Substitutions in an antibody Fv against the transcriptional repressor IclR

The target is IclR from Pseudomonadota: MATTPIPAKRGRKPAAATAQQAGGQVQSLTRGLKLLEWIAESHSSVALTELAQQAGLPNSTTHRLLTTMQQLGFVRQVGELGHWAVGAHAFVVGSSFLQAAICWPLSTRSCAS

The starting Fv, numbered sequentially along each chain: VH: QVQLLESGAVLARPGTSVKISCKASGFIFIPKAFHWVKQRPGQGLEWIGGNDKNSGKLMYDPKFQGRVTITADTSTSTVFMELSSLRSEDTAVYYCARDYQDTIAYWGQGTLVTVSS VL: DIQMTQSPSSLSASVGDRVTITCKASQDIEGDLSWYQQKPEKAPKSLIYYAEALRDGVPSRFSGSGSGTDYTLTISSLQPEDFATYYCLQDYSSPYTFGGGTKVEIK

All structures and effects on binding are computed estimates, and none has been tested by experiment.

What does heavy Gln101→Asn do in CDR-H3?

Prediction: It is expected to help, and this mutant becomes the baseline. Gln101 hydrogen-bonds to the target's His63 and Gln77 and pairs backbones with Leu81. Asn keeps these bonds and adds one to target Trp84, while giving up close contact with Gln77 and Gly82. The shorter amide probably fits this polar site better.

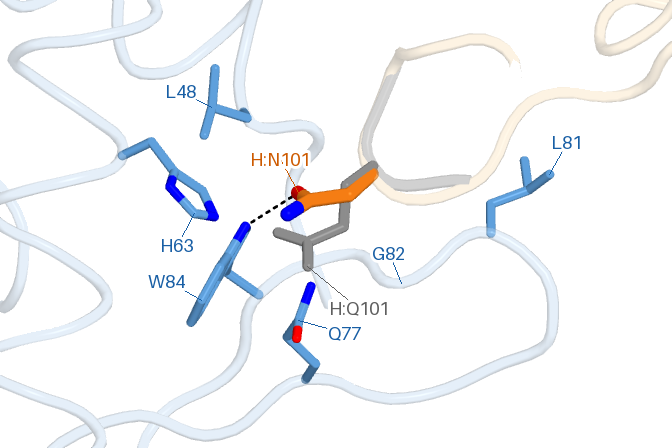
Heavy Gln101→Asn near target His63, Gln77 and Trp84, with the old side chain gray, the new one orange and target residues blue. These views use one predicted model apiece and draw its polar contacts as dashes; the discussion ignores those that don't recur across predictions.

How does light Gly31→Thr fare in CDR-L1?

Prediction: Predicted affinity falls sharply, so Gly stays. Gly31 only grazes target Ser60, whereas Thr presses against it and hydrogen-bonds to its backbone. Light Tyr49 also gains a bond to target His63, but heavy Lys53, Asn54 and Asn101 lose bonds to target Thr49, Gln53 and His63, respectively. A side chain here may shift the whole Fv.

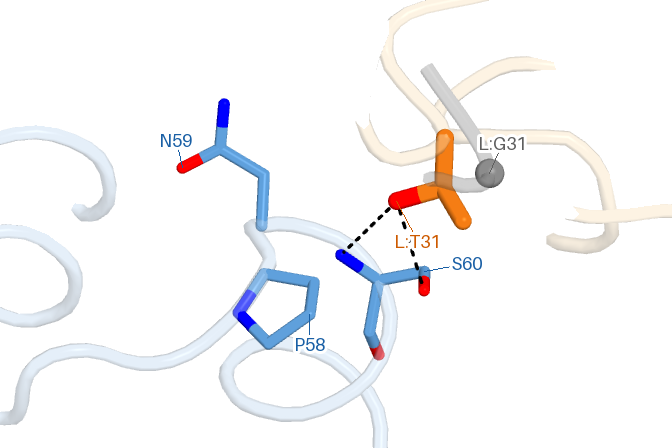
Light Gly31→Thr beside target Pro58, Asn59 and Ser60.

What follows from heavy Ser55→Met in CDR-H2?

Prediction: The mutant scores far below the baseline and is dropped. Ser55 has no lasting contact with the target, yet with the longer, hydrophobic Met the complex cannot be modeled reliably. The contacts do not explain why.

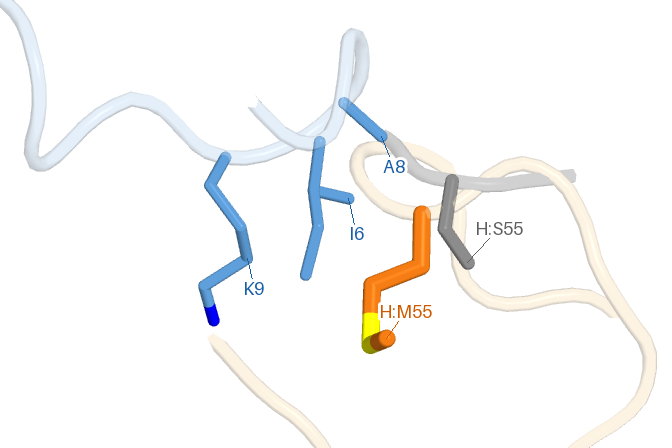
Heavy Ser55→Met with target Ile6, Ala8 and Lys9.

What about heavy Tyr100→Ser/light Tyr50→His?

Prediction: The pair is expected to hurt badly and is not kept. In CDR-H3, Tyr100 lies against the target loop at Glu80, Leu81 and Gly82. In CDR-L2, Tyr50 covers target Leu48, Asn59, Ser60 and His63. With both replaced, no dependable binding arrangement emerges. Lost aromatic surface is a plausible cause, though neither substitution is tested alone.

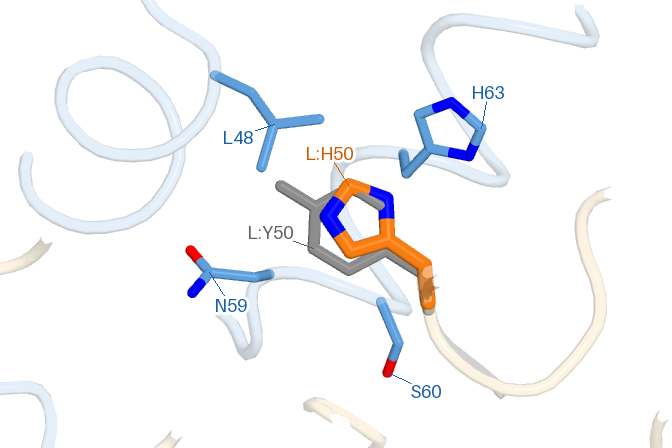
Light Tyr50→His with target Leu48, Asn59, Ser60 and His63.

How does heavy Gly26→Thr/Ile30→Tyr in CDR-H1 compare?

Prediction: Predicted affinity increases, and both substitutions enter the baseline. Gly26 brushes target Glu80, while Thr makes no persistent contact in this model. Tyr30 rests against target Leu81, as Ile did. The ring may cover the leucine better, but the contacts give no clear reason and neither substitution can be credited alone.

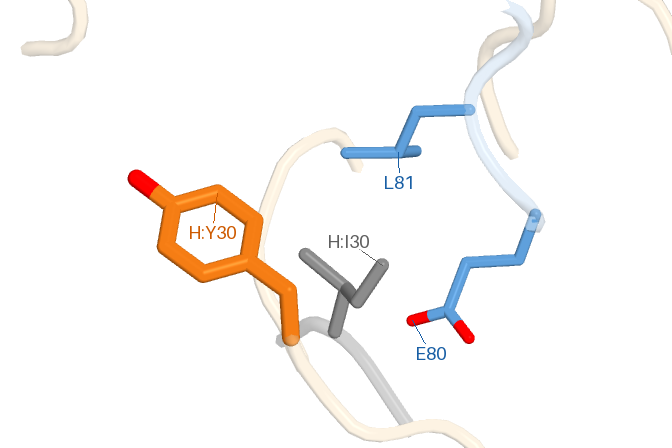
Heavy Ile30→Tyr near target Glu80 and Leu81.

What is the effect of heavy Asp102→Ser/light Asp32→Ser?

Prediction: Predicted affinity decreases, and both aspartates stay. Asp102 in CDR-H3 hydrogen-bonds to the backbone of target Leu48 and Thr49 and to the Thr49 side chain; Ser only skims this area. Asp32 in CDR-L1 bonds to target Asn59, and Ser loses that contact. Serine is probably too short to replace these carboxylates, though each site's share is unknown.

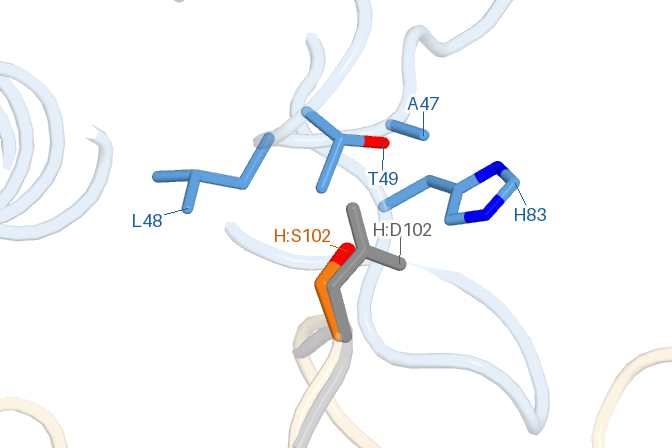
Heavy Asp102→Ser near target Ala47, Leu48 and Thr49.

Where does heavy Ile28→Lys/light Tyr49→Phe land?

Prediction: It scores above the baseline and replaces it. In CDR-H1, Ile28 has only a faint contact with target Glu80, whereas Lys28 forms a backbone hydrogen bond to it. A positive charge may suit this acidic neighbor, although no salt bridge appears. In the light framework, Phe49 lies against target His63 as Tyr did, suggesting the hydroxyl is dispensable. The gain belongs to the pair.

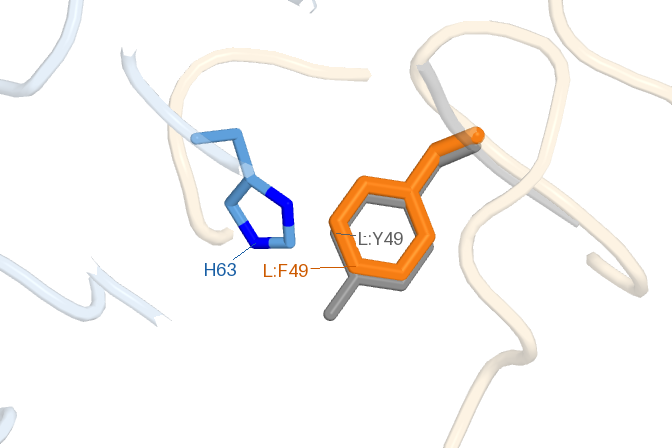
Light Tyr49→Phe beside target His63.

What happens with heavy Phe27→Lys in CDR-H1?

Prediction: Predicted affinity is about unchanged, and Phe stays. Both residues lie against target Glu80 and hydrogen-bond to it through their backbone. That bond needs no particular side chain, which may explain the tolerance.

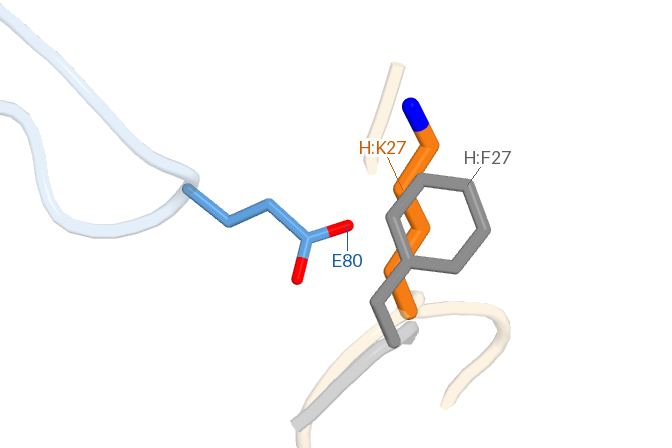
Heavy Phe27→Lys beside target Glu80.

And heavy Phe27→Tyr?

Prediction: This mutant scores roughly level with the baseline and is not adopted. Tyr preserves the backbone bond and close contact with target Glu80, and its hydroxyl finds no new target partner.

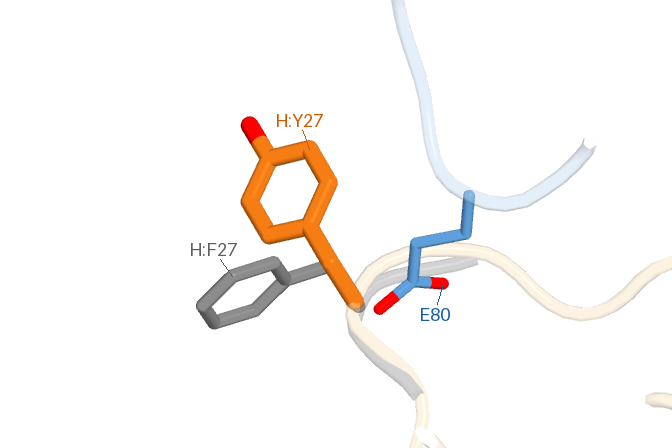
Heavy Phe27→Tyr beside target Glu80.

What comes of heavy Asn101→Glu/light Gly31→Glu?

Prediction: The combination is expected to hurt, so the baseline stands. Glu101 retains the bonds to target His63, Gln77 and Leu81 but, like the equally long Gln, misses Trp84. Glu31 turns a glancing contact with target Ser60 into a hydrogen bond, while neighboring light Glu30 loses its backbone bond to that serine. Either substitution could be responsible.

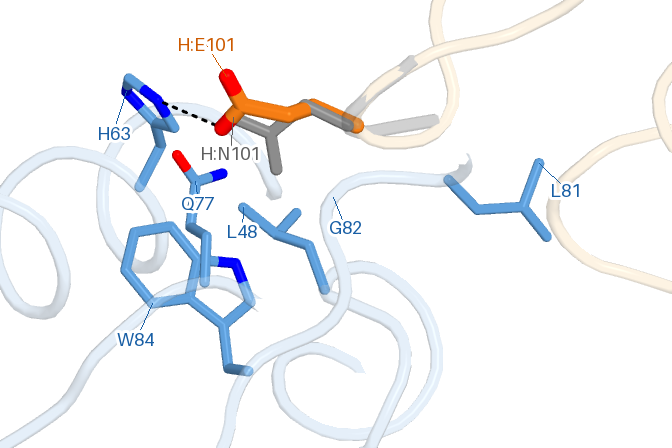
Heavy Asn101→Glu near target His63, Gln77, Leu81 and Trp84.

How does heavy Phe27→Tyr/Asp99→Tyr perform?

Prediction: Predicted affinity falls, and neither substitution is kept. Tyr27 keeps the backbone bond to target Glu80 but fits less closely against it. In CDR-H3, Tyr99 only grazes target Glu80 and Leu81, as Asp did, and heavy Asn54 loses its bond to target Gln53. Since Tyr27 alone is neutral, suspicion falls on Tyr99, which may disturb the loop's shape.

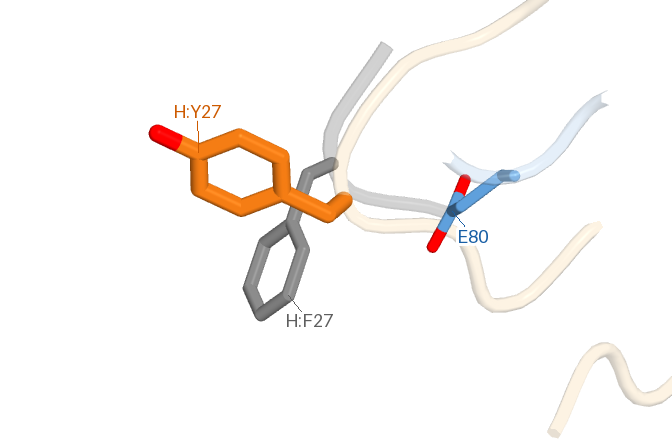
Heavy Phe27→Tyr, here from the double mutant, beside target Glu80.

What does light Tyr50→Thr do?

Prediction: It is expected to make little difference, and Tyr remains. The smaller Thr still meets target Asn59 and Ser60 but no longer reaches Leu48 or His63. Heavy Asp102 gains contact with target Leu48, while heavy Asn101 loses its bond to Gln77. The ring thus seems dispensable. This points toward heavy Tyr100→Ser in the earlier double mutant, without clearing light Tyr50→His.

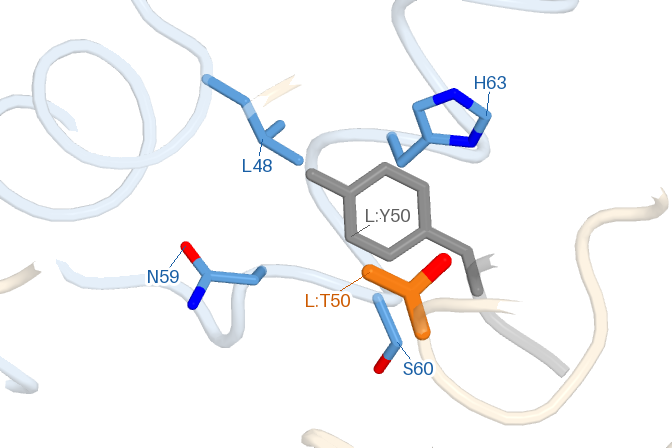
Light Tyr50→Thr with target Leu48, Asn59, Ser60 and His63.

What is the result of heavy Tyr30→Phe?

Prediction: Predicted affinity holds about steady, and the baseline keeps Tyr. Without the hydroxyl, the residue no longer maintains contact with target Leu81, so that contact appears to contribute little.

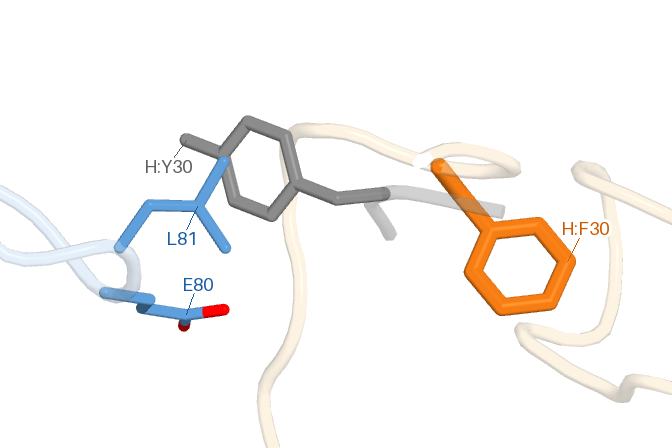
Heavy Tyr30→Phe near target Glu80 and Leu81.

How about heavy Asp99→Asn/light Gly31→Ile?

Prediction: Predicted affinity decreases steeply, and the mutant is discarded. Asn99 stays as marginal to target Glu80 and Leu81 as Asp was, while Ile31 presses on target Ser60, which Gly only brushes. Heavy Asn54, heavy Asn101 and light Glu30 lose bonds to target Gln53, Trp84 and Ser60, respectively. The resemblance to Gly31→Thr suggests crowding at position 31, though removing the charge of Asp99 may also matter.

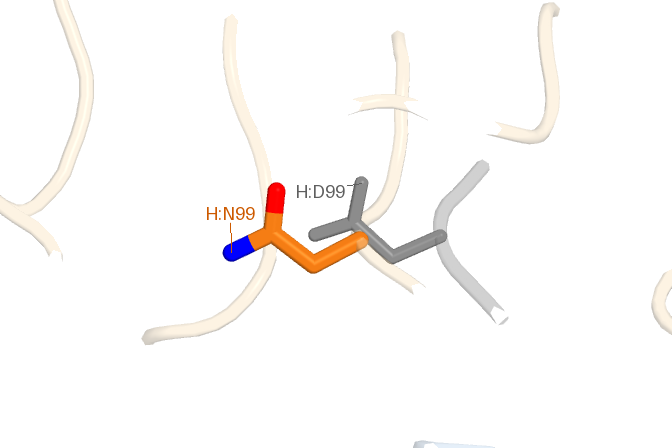
Heavy Asp99→Asn, with no target residue close enough to be drawn.

What does light Ser93→Thr do in CDR-L3?

Prediction: The mutant scores about even with the baseline, so Ser stays. Neither residue engages the target consistently. Neighboring light Tyr92 gains contact with target Lys9, with no evident benefit.

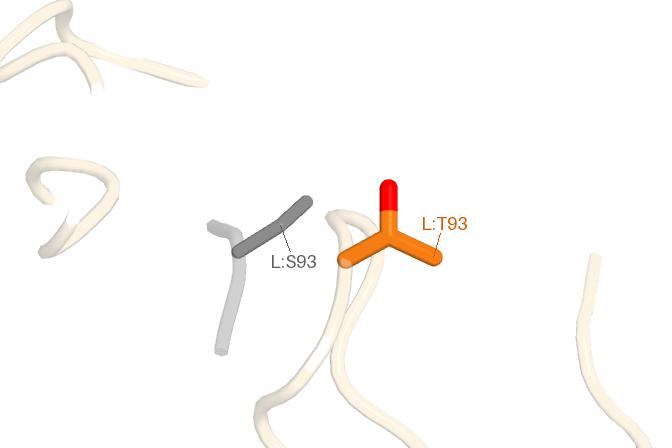
Light Ser93→Thr, with no target residue close enough to be drawn.

The best design carries heavy Gly26→Thr/Ile28→Lys/Ile30→Tyr/Gln101→Asn and light Tyr49→Phe. Its predicted affinity is far above that of the start, and its interface is modeled with confidence, with heavy Thr26 now lying against target Glu80.

Its sequence is: VH: QVQLLESGAVLARPGTSVKISCKASTFKFYPKAFHWVKQRPGQGLEWIGGNDKNSGKLMYDPKFQGRVTITADTSTSTVFMELSSLRSEDTAVYYCARDYNDTIAYWGQGTLVTVSS VL: DIQMTQSPSSLSASVGDRVTITCKASQDIEGDLSWYQQKPEKAPKSLIFYAEALRDGVPSRFSGSGSGTDYTLTISSLQPEDFATYYCLQDYSSPYTFGGGTKVEIK

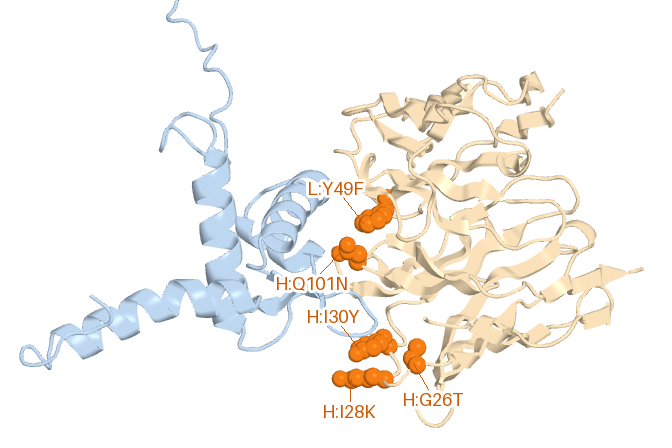
The whole final complex, with the target pale blue, the Fv pale orange and side chains that differ from the start as orange spheres.

Against IclR, the predictions favor a short amide at heavy 101, where Asn bonds to target His63, Gln77 and Trp84 and pairs backbones with Leu81. They favor keeping carboxylates at heavy 102, facing target Leu48 and Thr49, and at light 32, facing Asn59, although these were only replaced together. The target's Glu80–Gly82 loop is held by heavy Arg98, the ring of Tyr100 and CDR-H1, where Thr26, Lys28 and Tyr30 belong to favorable pairs. A ring at light 49 meets target His63 and needs no hydroxyl. The salt bridge from light Glu52 to target Arg64 is present in the best design but was never varied.

Heavy 27 and 30 and light 50 and 93 tolerate the single substitutions tried. The predictions argue against a side chain at light 31, where new contact with target Ser60 comes with lost bonds elsewhere. They also disfavor Met at heavy 55, shrinking heavy Tyr100 and light Tyr50 together and, less certainly, replacing heavy Asp99.